Design review of a minibinder against a bacterial ABC transporter domain-containing protein

The binder covers a mixed surface of helices, loops and a strand edge on its target, a bacterial ABC transporter domain-containing protein. Leucines, prolines and aromatic residues give this surface much of its character, with arginines and exposed backbone among them.

Target sequence, which may be one domain of the protein: MVTIAIEDLHVRLGRRDVLQGLSATLRPGALVGVIGPNGAGKSTLIRAMLGLVPLAGGKVAIDGEPLARLHPRALARRVAYLPQGQTLHWPLTVERLVALGRLPHLGPMSRISAADESAVQDAMARADVTDLASRVATELSGGERARAMLARALAVGAPALAVDEPLASLDPGHQIDVMDLLAREAHEGKLVVAVLHDLTMAARYCDRLLLVNGGELVADGTPQEVLTADRLRAVYGVTSHVDMAGPLPFVVPLERA

Starting binder, 63 residues: MIDIEKFKKLPKEDKIEEILEALMFGEITYEELAKALGKTEEELEEYIDELIEDDEFLKYYLY

Structure prediction before any mutation:
Amino acid sequence: MVTIAIEDLHVRLGRRDVLQGLSATLRPGALVGVIGPNGAGKSTLIRAMLGLVPLAGGKVAIDGEPLARLHPRALARRVAYLPQGQTLHWPLTVERLVALGRLPHLGPMSRISAADESAVQDAMARADVTDLASRVATELSGGERARAMLARALAVGAPALAVDEPLASLDPGHQIDVMDLLAREAHEGKLVVAVLHDLTMAARYCDRLLLVNGGELVADGTPQEVLTADRLRAVYGVTSHVDMAGPLPFVVPLERA
Amino acid sequence: MIDIEKFKKLPKEDKIEEILEALMFGEITYEELAKALGKTEEELEEYIDELIEDDEFLKYYLY
Repeated sequence: MVTIAIEDLHVRLGRRDVLQGLSATLRPGALVGVIGPNGAGKSTLIRAMLGLVPLAGGKVAIDGEPLARLHPRALARRVAYLPQGQTLHWPLTVERLVALGRLPHLGPMSRISAADESAVQDAMARADVTDLASRVATELSGGERARAMLARALAVGAPALAVDEPLASLDPGHQIDVMDLLAREAHEGKLVVAVLHDLTMAARYCDRLLLVNGGELVADGTPQEVLTADRLRAVYGVTSHVDMAGPLPFVVPLERA
Repeated sequence: MIDIEKFKKLPKEDKIEEILEALMFGEITYEELAKALGKTEEELEEYIDELIEDDEFLKYYLY
């Protein structure tokens, strides 16, 4: 069970102020979508929460412990991470690929144990890739690969999961499969934070949305509270059809405004 | 045992995966790997750091 507290977060990359005073507290049991235009700071927010970029100001704490005081492996055991755009060049089996998720428990100089093997099998089952275990990962379809990469993140066994653009380049059915998996993990007690571009998927699956624009948190709330036509116009520069009242919410961008 | 000639031809991304697979699954020890690559253990650590420098997954999970 993990809570991430973000207080007045400032991040500067080179000469750019990428995040400019962002505050939020992220609590377990929710799928939190991070949305906003390209260049708004979404991936940088994920990286800052994981100690992967230096802070220019403010602070981030995991269960009350500042990031600066956490050992990197202790952090990695608490928050699993699936970065954007992972490619596979080496012909590992799916089982061995998923086993890379055990690294926070091993370090690079250690052998995988029976407990690690059990965690790997559990992760593969949760991502529905058990039948692919002996398959060479570079030979997988895009949808199979996405599930295998998620299994690798799940193999960490962490109470929180941060995923950066997990739907990129997936067909609609595979996108649904990924979102169903993330929502299930969150509703079973994890904190799940996902950077998303698809506003309809965010509206349909997320319990909470963080709308980031210009390095600032513009809105934080339920999809209904965050995804309004006026706000989408202000942030994305588009008119839109927004329907949050029906059984399946959706957002359709219409025209540049 | 890592095939040194094959290893030398691998792209940077694939080199680190070969090293991690060999170590994690007991095919070689860290000391044996360093010797096979003509490195001290300290030089091997620095080499691994260089291999993962641009890989956000491995940077997060190894350190």

Nothing here is measured: every structure and outcome is a computed prediction. At the start, binder helix 2 lies against target W90, R96 and a nonpolar patch of A99, L100, L103 and I112. Binder helix 5 covers the region around target R47, Y81 and P104. Each round mutates the running best and is compared with it.

Round 1. Y61D scores about level with the starting design and is not kept. In binder helix 5, the tyrosine rests against target A76, Y81, P104 and V156 and hydrogen-bonds to the Y81 backbone. Aspartate retains only P104 but adds a salt bridge to target R152. Elsewhere, binder Y63 gains a backbone hydrogen bond with target R73, and binder F57 leaves target L100. The new polar contacts may offset the lost packing.

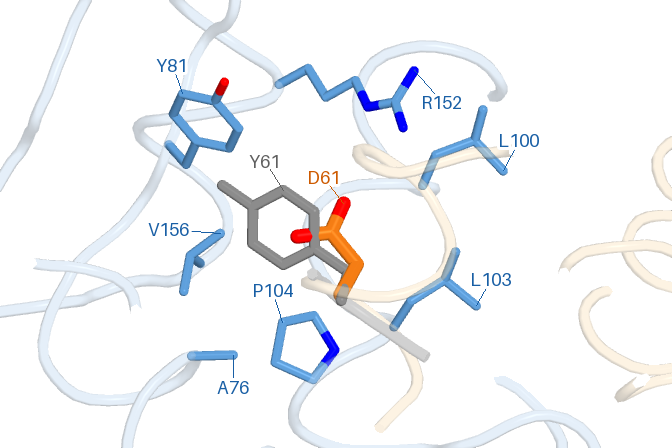
Y61D, with the old side chain in gray, the new one in orange and target residues, including Y81, P104 and R152, in blue. Here and below, any dashes link polar atoms that lie close in one sampled model; the text follows the consensus of the predictions, so the two can differ.

Round 2. E21D/L58R gives a predicted loss and is dropped. Binder E21, in helix 2, hydrogen-bonds to target W90 and pairs with target R96, while binder L58, in helix 5, only grazes target L103. Neither replacement can be placed reliably. Aspartate may be too short to reach the partners of E21, but the arginine could also be responsible.

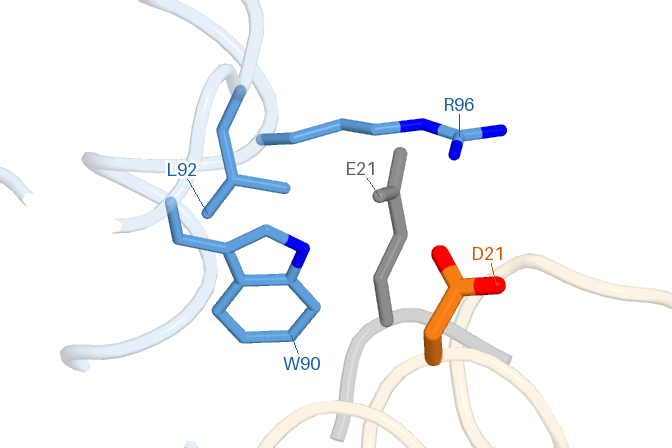
E21D beside target W90, L92 and R96.

Round 3. With Y61F, the modelled interface deteriorates, so tyrosine stays. Phenylalanine still meets target A76, P104 and V156, but loses both the packing against target Y81 and the hydrogen bond to its backbone. Since aspartate is tolerated, this position may favor a polar group over a purely nonpolar ring.

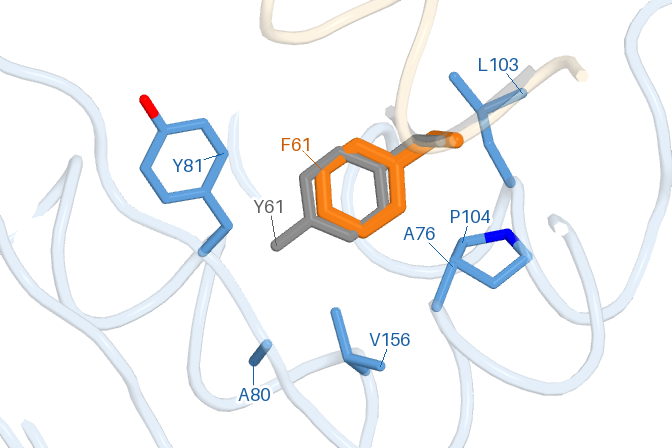
Y61F among target A76, Y81, P104 and V156.

Round 4. E56P leaves the prediction essentially unchanged and is not adopted. The helix 5 glutamate forms a salt bridge with target R47 and a hydrogen bond with target Y81. Proline exchanges these for contact with target P83, and binder I48 picks up target M109. The polar contacts therefore appear replaceable.

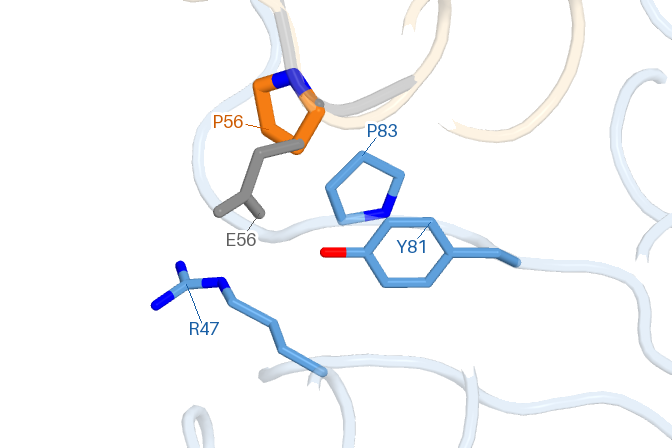
E56P with target R47, Y81 and P83.

Round 5. Y63M makes no appreciable difference to the modelled interface, and the starting design stands. The binder's terminal tyrosine only brushes target P72 and R73, and methionine brushes P72 alone. Neither side chain seems to contribute much.

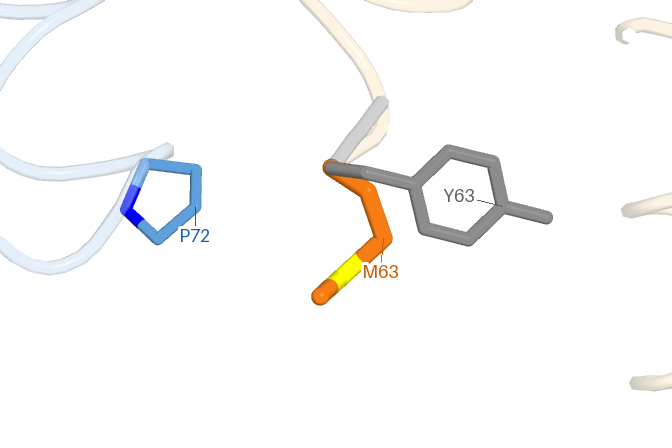
Y63M near target P72.

Round 6. E18T scores on a par with the running best and is set aside. At this helix 2 position, neither glutamate nor threonine keeps a consistent contact with the target.

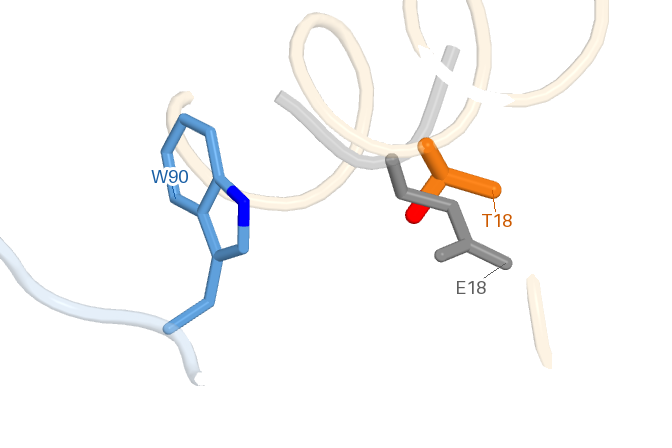
E18T and target W90.

Round 7. E18A brings a predicted gain and enters the running best. Alanine settles against target W90, where glutamate has no stable contact. Threonine also removes the charge, without benefit, so charge alone is an unlikely explanation. A small, nonpolar, helix-favoring residue probably fits more readily beside the indole ring.

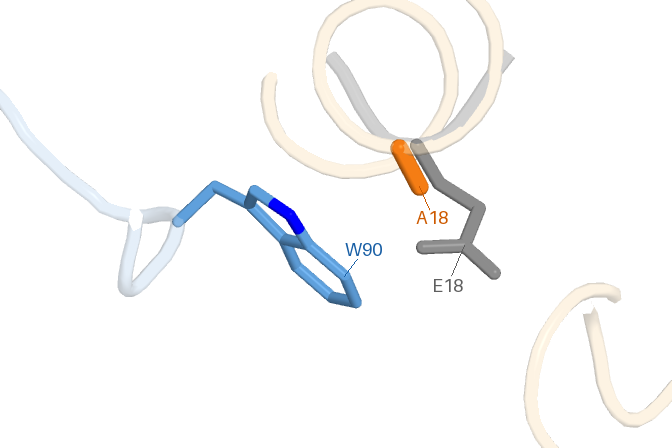
E18A and target W90.

Round 8. Y61F, now on the design carrying A18, scores below the running best and is rejected. The ring keeps target P104 and V156 but gives up target A76 and the hydrogen bond to the target Y81 backbone. Binder F57 also loses target L100. The missing hydrogen bond is common to both phenylalanine rounds, which suggests that a ring here needs its hydroxyl.

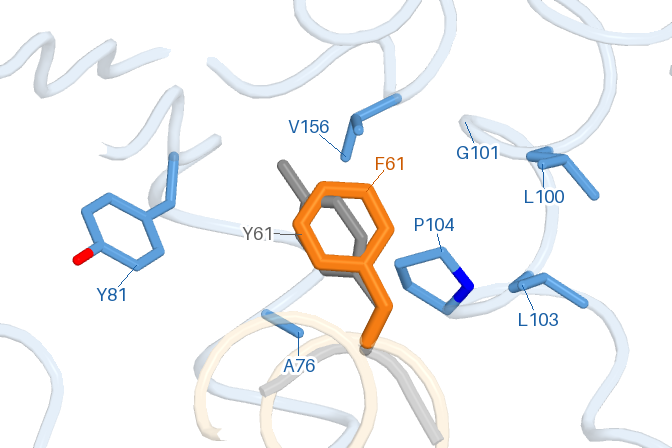
Y61F with target A76, Y81, L100, P104 and V156.

Round 9. G26E produces a predicted loss, and glycine is retained. Either residue in this binder loop makes only glancing contact with target R111, but after the mutation, neighboring binder E27 loses its salt bridge to target R96. Glycine may permit a backbone turn that holds E27 in position.

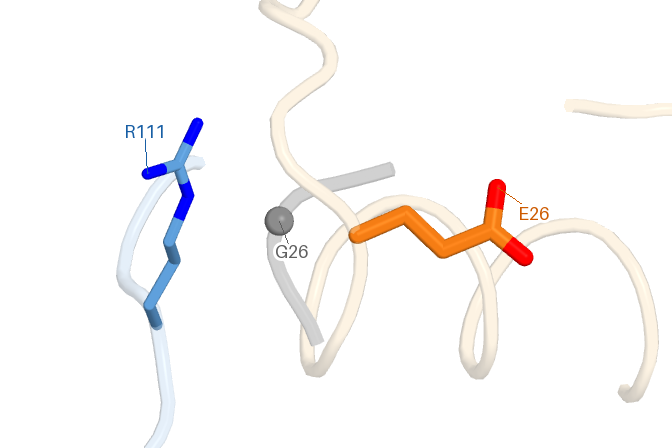
G26E near target R111.

Round 10. With E17L, the modelled interface improves, and the mutation is carried forward. In the running best, this helix 2 glutamate lies against target W90 without the backbone hydrogen bond it makes in the starting design. Leucine meets the same residue, and a nonpolar side chain plausibly suits the indole better than a carboxylate does. The gain comes although binder F57 loses target L100.

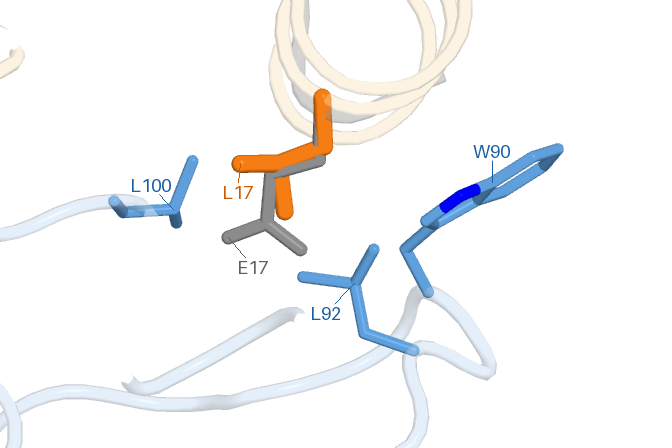
E17L beside target W90, L92 and L100.

Round 11. L17V is neutral in the prediction, so leucine remains. Valine keeps the contact with target W90 and adds target L92, to no evident advantage. Nonpolar character seems to matter more here than exact shape.

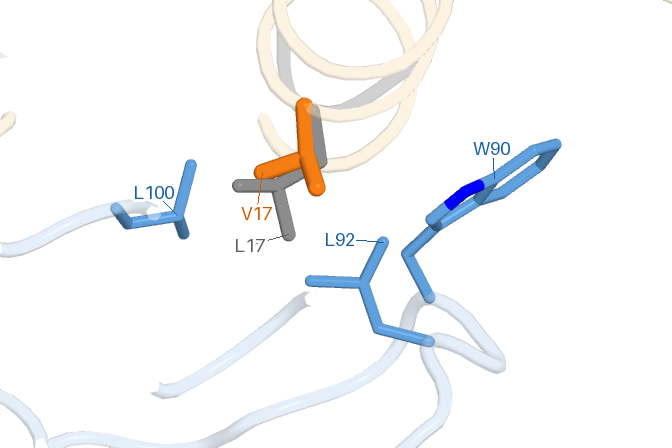
L17V beside target W90, L92 and L100.

Round 12. F57V/Y61D scores above the running best, and both helix 5 mutations are kept. Binder F57 contacts target P83 and R152, whereas valine touches only P83. At binder position 61, aspartate retains target P104 but gives up V156 and the hydrogen bond to the Y81 backbone. The salt bridge of round 1 does not reappear, and the contacts do not explain the gain. Y61D alone is neutral on an earlier design and F57V is not tested alone, so neither can take the credit.

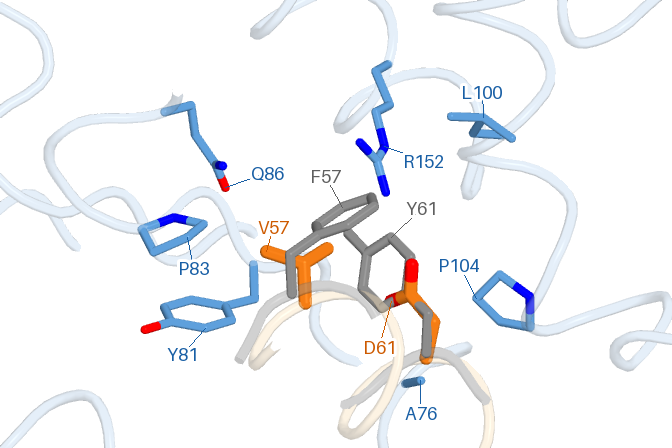
F57V/Y61D among target Y81, P83, P104 and R152.

Round 13. L23K/L62K causes a large predicted loss and is discarded. Binder L23, in helix 2, skims the target loop from P108 to R111, and lysine there hydrogen-bonds to the backbone of target G107, P108 and S110. Binder L62, in helix 5, sits against target L103, G107 and P108, while its replacement finds no lasting contact. Binder L20 also loses target P108. New contacts from binder M24 to target L106 and from binder Y63 to the target R73 backbone do not compensate. Lost nonpolar packing around P108 is a plausible cause, though the two mutations cannot be separated.

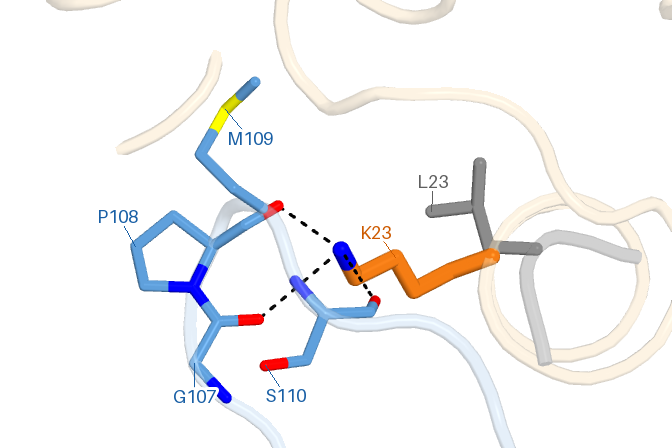
L23K alongside target G107, P108, M109 and S110.

Round 14. D61G scores far below the running best, which keeps its aspartate. Aspartate rests on target P104, whereas glycine only grazes A76, L103 and P104. Binder L20 and L62 both lose target P108, and L62 also loses target G107. Glycine may loosen helix 5 and so disturb the packing around it.

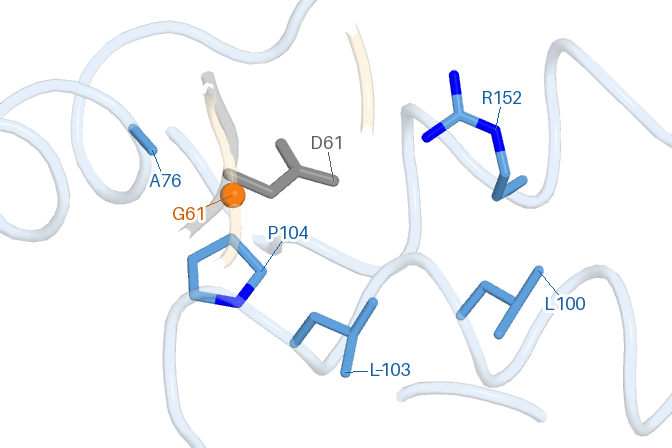
D61G with target A76, L103, P104 and R152.

Round 15. With M24R, the modelled interface deteriorates sharply, and methionine stays. From helix 2, it covers target A99, L100, L103 and I112. Arginine keeps the packing and backbone hydrogen bond with I112 but leaves the rest of the patch, touching target L106 and hydrogen-bonding to the backbone of G107, P108 and S110. Binder L20 loses target L103, and binder L62 loses target G107. Hydrogen bonds to this loop appear to be a poor exchange for covering the nonpolar patch.

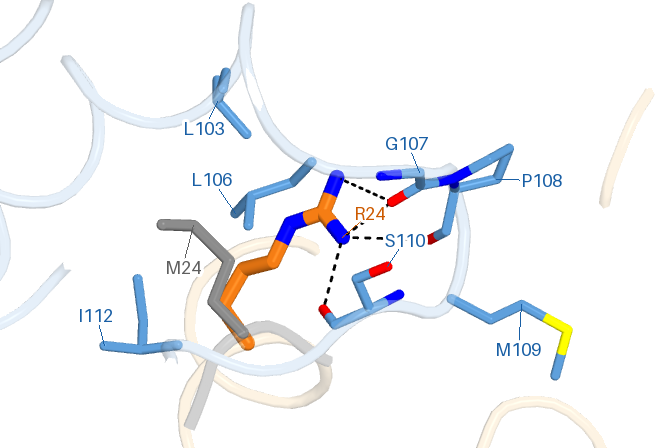
M24R among target L103, L106, G107, P108, S110 and I112.

The best design overall is the one from round 12, carrying E17L/E18A/F57V/Y61D. It scores far above the start, and its interface is predicted with confidence.

Final sequence: MIDIEKFKKLPKEDKILAILEALMFGEITYEELAKALGKTEEELEEYIDELIEDDEVLKYDLY

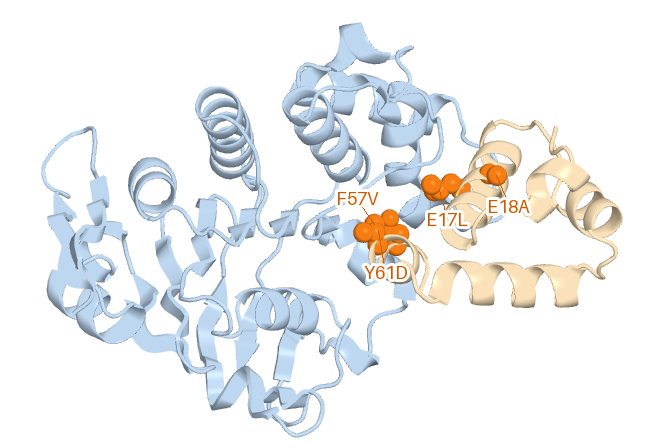
The final complex, with the target in pale blue, the binder in pale orange and the side chains of E17L/E18A/F57V/Y61D as orange spheres.

The predictions favor nonpolar side chains around target W90: leucine or valine at binder position 17 and alanine at 18. Nearby, the best design keeps binder E21, which bridges target W90 and R96, and binder G26, which appears to help E27 reach R96. Binder M24 and F25, with L20 and L62, cover the nonpolar surface between target A99 and I112.

In helix 5, the predictions favor V57 together with D61, and tolerate tyrosine or aspartate at 61 alongside F57. Binder Y60 lies against target L50, L52, L75, A76 and Y81 and hydrogen-bonds to the target backbone, although no round tests its importance. Binder positions 56 and 63 accept the replacements tried.

The predictions argue against arginine at binder position 24, glycine or phenylalanine at 61, glutamate at 26, and the pairs E21D/L58R and L23K/L62K. Every large predicted loss coincides with binder L20 and L62 losing contacts around target L103, G107 and P108, so that packing looks especially worth preserving.